Editing a minibinder against a phage protein

The binder covers a surface of its target, a phage protein, where strands bearing positively charged side chains lie beside a helix with an exposed hydrophobic patch. Nothing here is measured in a lab: the structures and the effect of each edit are all computed.

Target sequence, possibly one domain of the protein: MAQVRKLNRILTIEECKIDDFLEMGYDLIDETGKVVRYGKSLNVKDLIAENNILRSKVESLEEENKQLKEKNKLTKK

Starting binder, 79 residues: SKAKLSPEALEFVRKNREFYEELLKMSGEEAIEALEDFLEENGVPDDLFEELLFGPSGEPPSDAEAFLKNIAEALEAAS

Backbone model:
């Protein structure tokens, strides 16, 4: 059995049906919800939103890393 | 013609005849999305979801017009 997702909709289907659902715009996902294969029609608006979230997370992690590096400099003195 | 919807699928279409009639007034792309949302809102089992979405052929419709034809055929079969 495999899981496919379109927006918030998740279906459990037989593996032989995966390509049929990809054609209808569903994405194949794993147990953690990670997309393994993208469907025929990607929702550009959803991709932009995810990209913005990931950018914000990268910026936050980069700021945290910079602060940790500054702490290390101070402790070496 | 050759394959038929299951009794569960026919009963679902019969119960929701007015919704299916509204699907025929939409563009095929709008109708596909509306049906998917409706099936999810009604909590249909995944197997019935697939059957209602693909019709008796069990294959995705080749285009939006083919989808609407499947809807019209389901309405006639359920009548």
């Amino acid at each position: 059995m495999a899981q496919v997702r379109k927006l918030n909709r998740i279906l459990t289907i037989e593996e032989c049906k995966i390509d049929d659902f990809l054609e209808m715009g569903y994405d194949l996902i794993d147990e953690t919800g990670k997309v393994v294969r993208y469907g025929k029609s990607l929702n550009v608006k959803d991709l932009i939103a995810e990209n913005n979230i990931l950018r914000s997370k990268v910026e936050s992690l980069e700021e945290e890393n910079k602060q940790l590096k500054e702490k290390n400099k101070l402790t070496k003195k | 013609s050759k394959a038929k919807l299951s009794p569960e699928a026919l009963e679902f279409v019969r119960k929701n005849r007015e919704f299916y009639e509204e699907l025929l007034k939409m563009s095929g792309e709008e109708a596909i999305e509306a049906l998917e949302d409706f099936l999810e809102e009604n909590g249909v089992p995944d197997d019935l979801f697939e059957e209602l979405l693909f019709g008796p052929s069990g294959e995705p419709p080749s285009d939006a017009e083919a989808f609407l034809k499947n809807i019209a055929e389901a309405l006639e079969a359920a009548s």

On the binder's helix 2, E36, D37 and E40 pair with R9 on a target strand, and E36 also reaches target K6 and Y26. On helix 3, D46 and F49 rest on target L11, while E50, L53 and F54 cover the target helix around K17, D20, F21 and M24. The binder's following loop meets that same helix through G58, P60 and P61. Each round edits the baseline, meaning the best design so far.

Round 1. Swapped into the baseline together, D46V and P60F impair predicted binding. D46 had touched target L11 and hydrogen-bonded to the T12 backbone, while P60 lay against target D20 and M24. The variant cannot be placed reliably on the target, and neither edit can be blamed alone. Both are dropped.

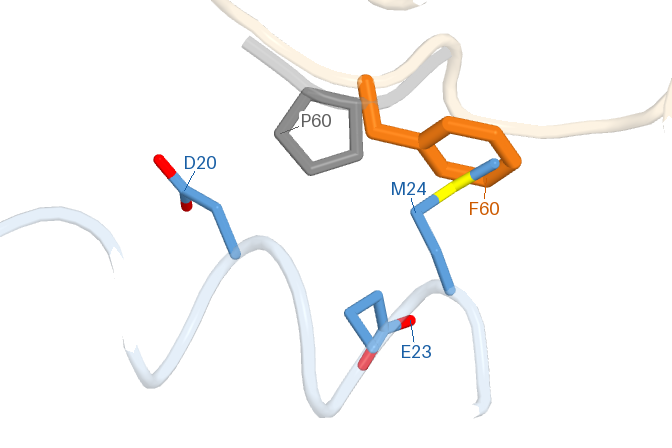
P60F, laid onto the earlier design's pose, with the old side chain gray, the new one orange and target D20, E23 and M24 blue. These views use one predicted model apiece and draw its polar contacts as dashes; only those that persist from model to model count as bonds in the text.

Round 2. In the E50A variant, the binder's modelled hold on the target is stronger. This helix 3 position gives up its salt bridge to target K17 but still touches K17 and F21. Binder I32 now reaches target M24, and P60 reaches target E23, suggesting that the smaller side chain lets the surfaces settle together. E50A joins the baseline.

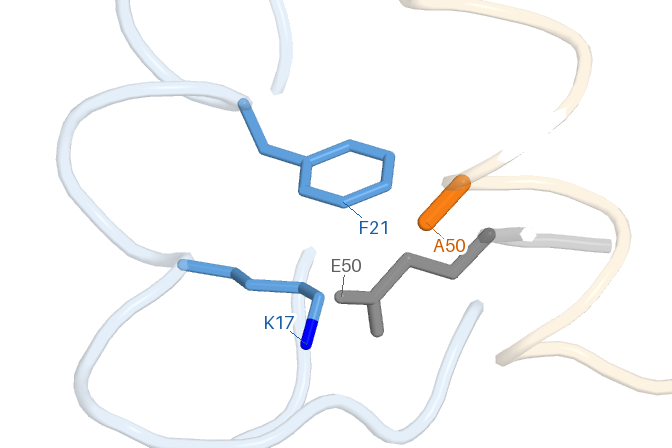
E50A beside target K17 and F21.

Round 3. A50Y in the binder is expected to lower affinity. Tyrosine adds a hydrogen bond to target D20, and binder D47 pairs with target K17, but P61 leaves target M24. The large ring probably disturbs the fit by more than the new bonds repay. A50 stays.

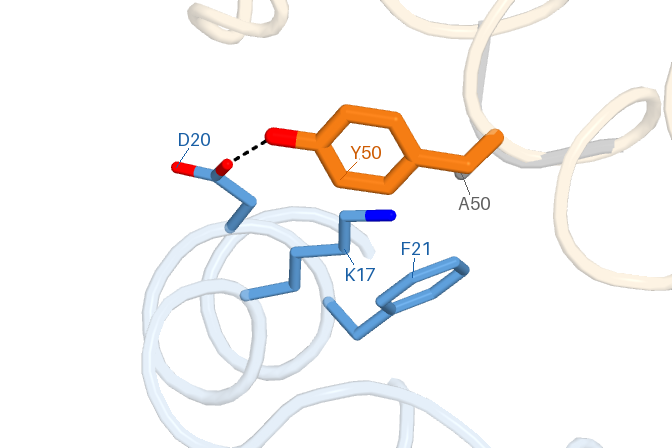
A50Y with target K17, D20 and F21.

Round 4. The F49I form is predicted to grip the target far less tightly. F49, on helix 3, had nestled against target R9 and L11, and with isoleucine no dependable binding arrangement emerges. A shorter, branched side chain seems unable to replace the flat ring. F49 stays.

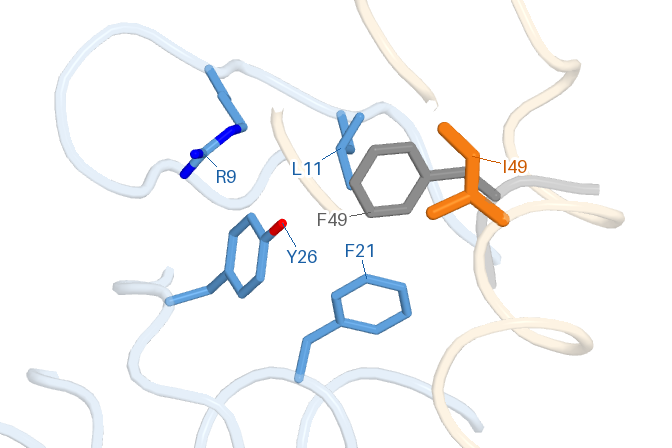
F49I among target R9, L11, F21 and Y26.

Round 5. Introduced into the baseline, P60A boosts predicted binding. The loop residue still touches target D20 and M24, and although it loses E23, its backbone now hydrogen-bonds to D20. Alanine has the backbone NH that proline lacks, which plausibly explains the gain. P60A is kept.

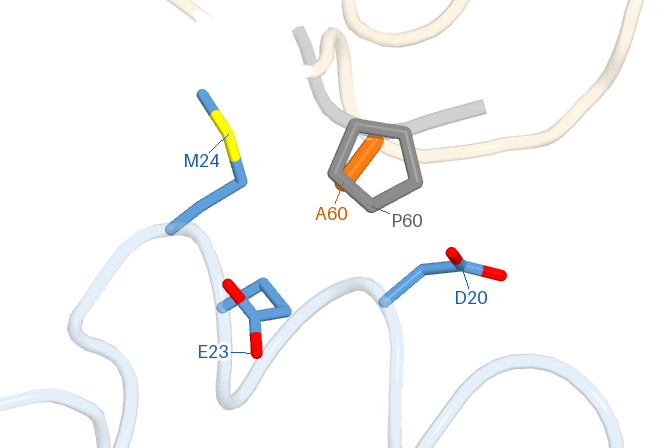
P60A beside target D20, E23 and M24.

Round 6. With F49I tried on this new baseline, the computed hold is again much weaker. Removing the ring that lay on target R9 and L11 once more leaves the binder's placement uncertain, so the altered loop apparently cannot compensate. The edit is dropped.

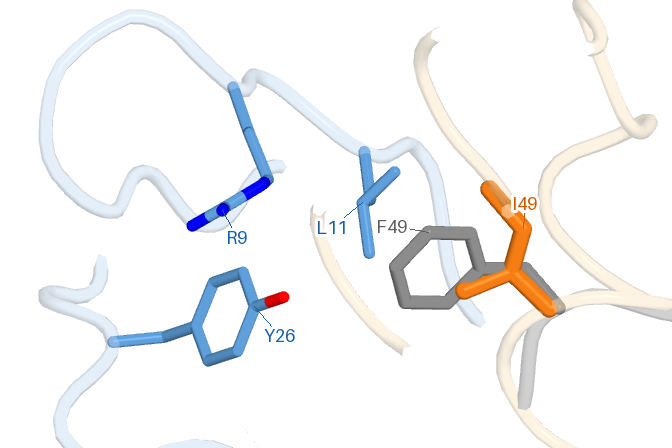
F49I with target R9, L11 and Y26.

Round 7. E36V is expected to lower affinity sharply. From helix 2, the glutamate had formed a salt bridge with target K6 and a hydrogen bond with target Y26. Valine can make neither, a likely reason why the variant yields no trustworthy complex. E36 stays.

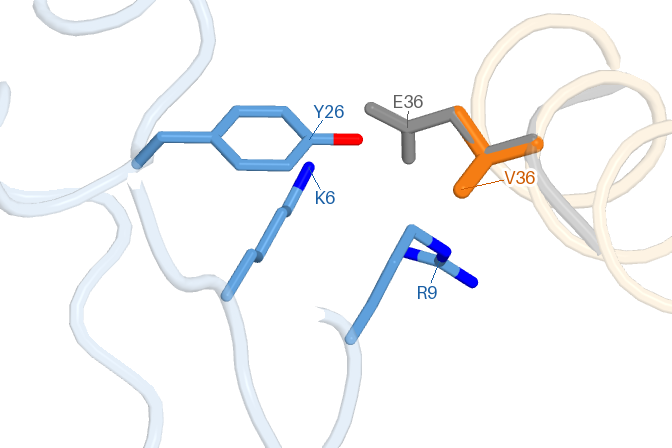
E36V, laid onto the earlier design's pose, with target K6, R9 and Y26.

Round 8. The L53W form grips the target far less tightly in the prediction. Leucine on helix 3 had sat against target M24. Tryptophan may be too bulky for that space, though the variant's placement is too uncertain to show this. L53 stays.

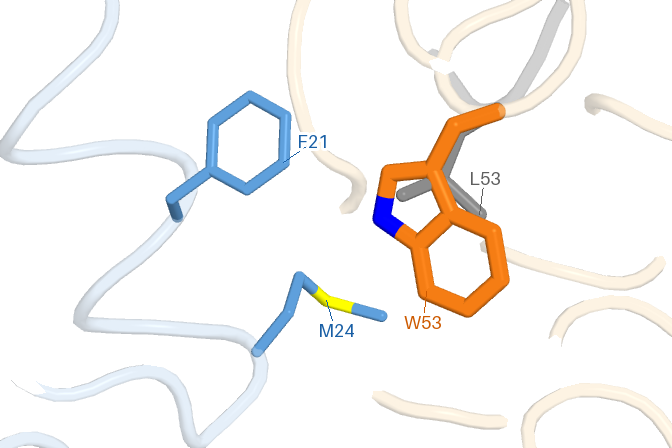
L53W beside target F21 and M24.

Round 9. Swapped into the baseline, E40D leaves predicted binding about the same. Aspartate keeps both the packing and the salt bridge with target R9, so this helix 2 position appears to tolerate a shorter acid. The baseline keeps E40.

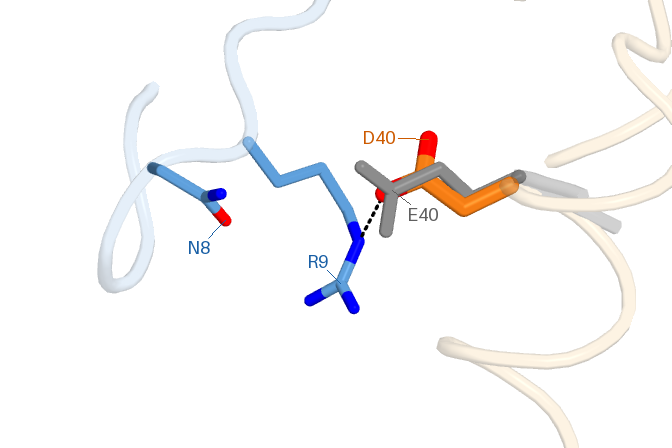
E40D with target N8 and R9.

Round 10. In the variant with E30D and F54M, the modelled hold is essentially unchanged. Position 30, on helix 2, has no lasting contact with the target in either form. Methionine at 54 covers target D20, F21 and M24 as phenylalanine did, suggesting that a ring is optional there. Neither edit is kept.

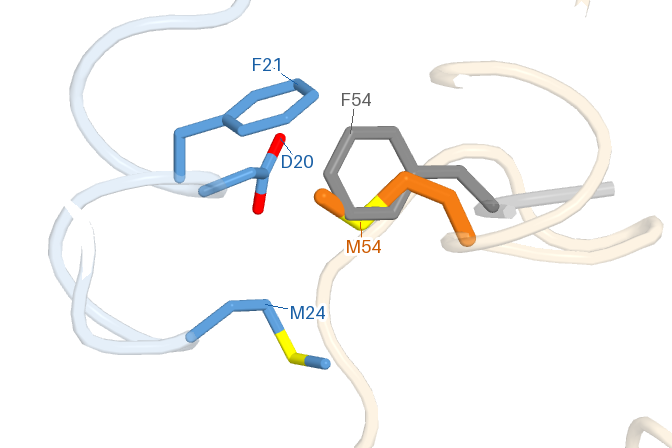
F54M against target D20, F21 and M24.

Round 11. I32V and E40I, both on helix 2, are together expected to lower affinity. V32 still touches target M24, while I40 touches target R9 without the salt bridge. Binder E36 picks up a bridge to R9, and F49 shifts from R9 to target F21. Losing a polar partner for R9 may be the cost, but the edits are not tested separately. Both are dropped.

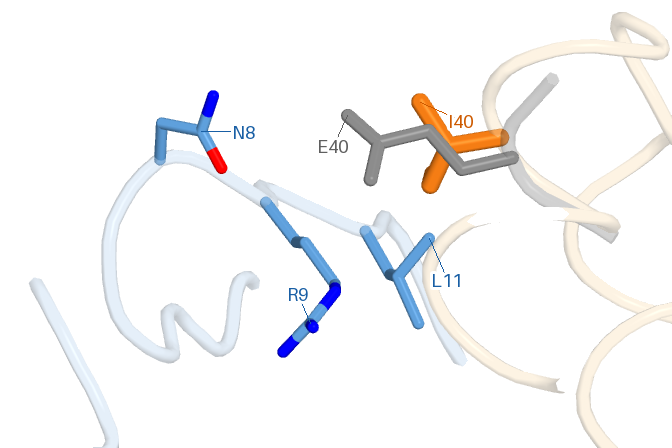
E40I with target N8, R9 and L11.

Round 12. The A60F form is predicted to grip much less tightly. Phenylalanine reaches target E23, but the backbone hydrogen bond to target D20 disappears, as does the contact between P61 and target M24. The bulk likely pushes the loop out of position. A60 stays.

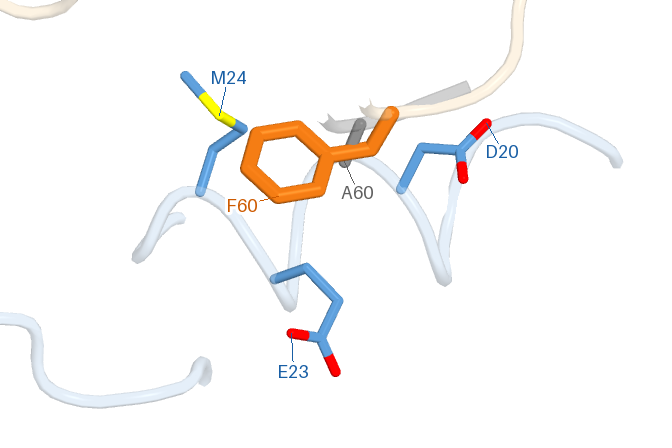
A60F beside target D20, E23 and M24.

Round 13. Put into the baseline, the reversion A50E impairs predicted binding. Target K17 regains its salt bridge with position 50 and its hydrogen bond with the backbone of binder G58, so the contacts alone do not explain the loss. As with tyrosine, size may matter, and partly burying a charge can also be costly. A50 stays.

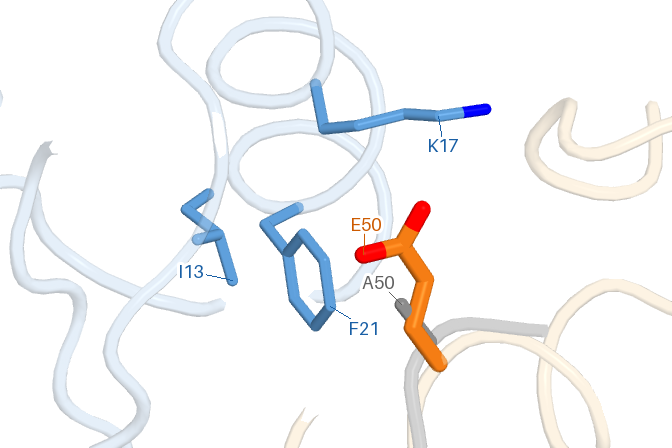
A50E with target I13, K17 and F21.

Round 14. In the variant with D37E and E40Q, the computed hold is stronger. Both helix 2 positions lose their salt bridges to target R9, and E37 only grazes it. Q40 instead hydrogen-bonds to target N8 and R9, while binder E36 gains a bridge to R9. This polar network may fit better than the earlier cluster of acids, though neither edit can take sole credit. Both are kept.

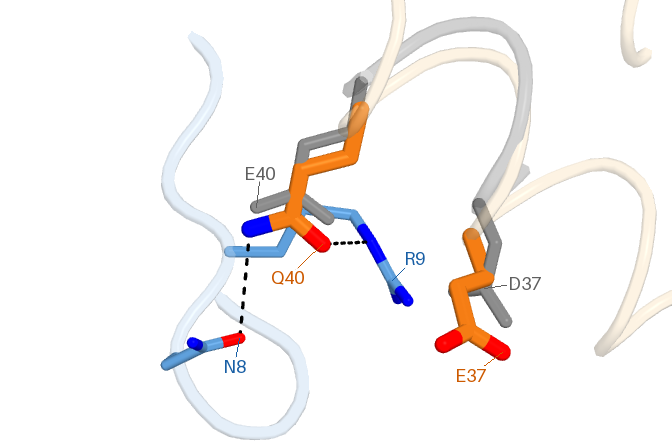
E40Q and D37E with target N8 and R9.

Round 15. A60R is expected to lower affinity greatly. Arginine lies against target D20, E23 and M24 but pairs with neither acid. The backbone bond to D20 is lost, P61 leaves target M24, and E36 loses its bridge to target R9. The resemblance to A60F points to size as the problem. A60 stays.

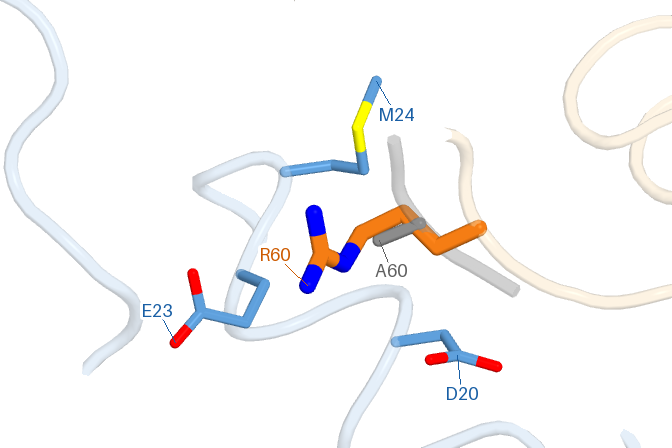
A60R beside target D20, E23 and M24.

Round 16. The E59R form is predicted to grip the target more tightly. The loop glutamate had hardly reached target D20, which carries the same charge. Arginine rests against D20 and forms a salt bridge, probably turning a mild repulsion into an attraction. E59R is kept.

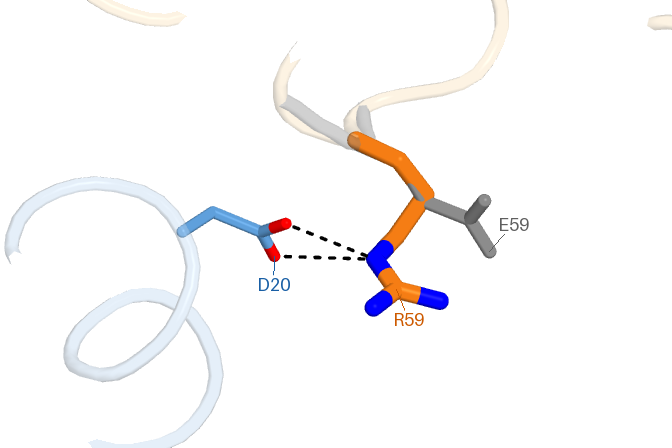
E59R with target D20.

Round 17. Swapped into the baseline, F49W impairs predicted binding. Tryptophan keeps the contacts with target R9 and L11 and adds a hydrogen bond to target Y26, which binder L53 now touches too. These gains do not account for the result, though the larger ring may fit less comfortably. F49 stays.

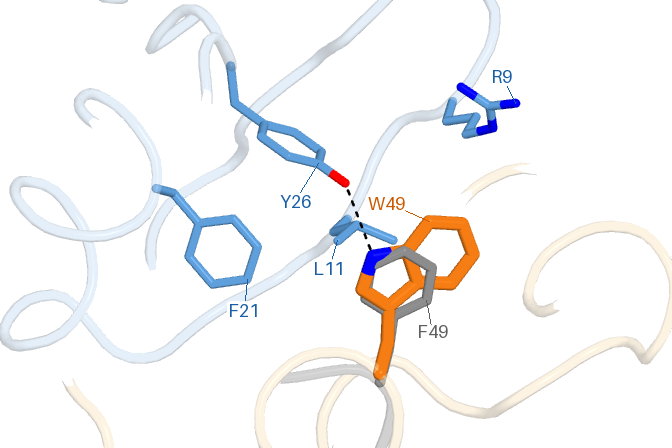
F49W among target R9, L11, F21 and Y26.

The best design is the baseline from round 16, carrying D37E, E40Q, E50A, E59R and P60A. It is predicted to bind far better than the start, and its interface is modelled with confidence.

Final sequence: SKAKLSPEALEFVRKNREFYEELLKMSGEEAIEALEEFLQENGVPDDLFAELLFGPSGRAPSDAEAFLKNIAEALEAAS

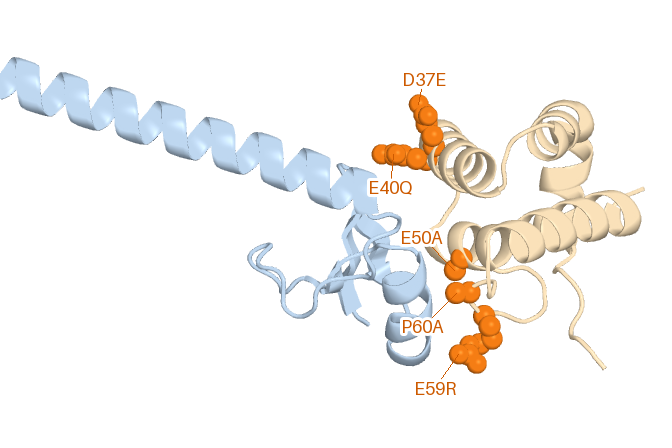
The final complex, with the target pale blue, the binder pale orange and side chains that differ from the start as orange spheres.

Along the target's strands, the predictions favor phenylalanine at binder position 49, against target R9 and L11, where tryptophan does worse and isoleucine far worse. They favor glutamate over valine at 36, facing target K6 and Y26. Position 40 appears to want a polar partner for target R9, with glutamine doing best when accompanied by E37. Binder D46 keeps its bond to the target's T12 backbone, but its worth is not tested alone.

Over the target's helix, the predictions favor hydrophobic cover for F21 and M24 without excess bulk: leucine rather than tryptophan at binder position 53, and phenylalanine or apparently methionine at 54, with I32 and P61 also touching target M24. Target D20 is best served by arginine at 59 and a backbone hydrogen bond from 60. Alanine is preferred at both 50 and 60, and larger side chains there are best avoided, even when they offer an extra contact or a complementary charge.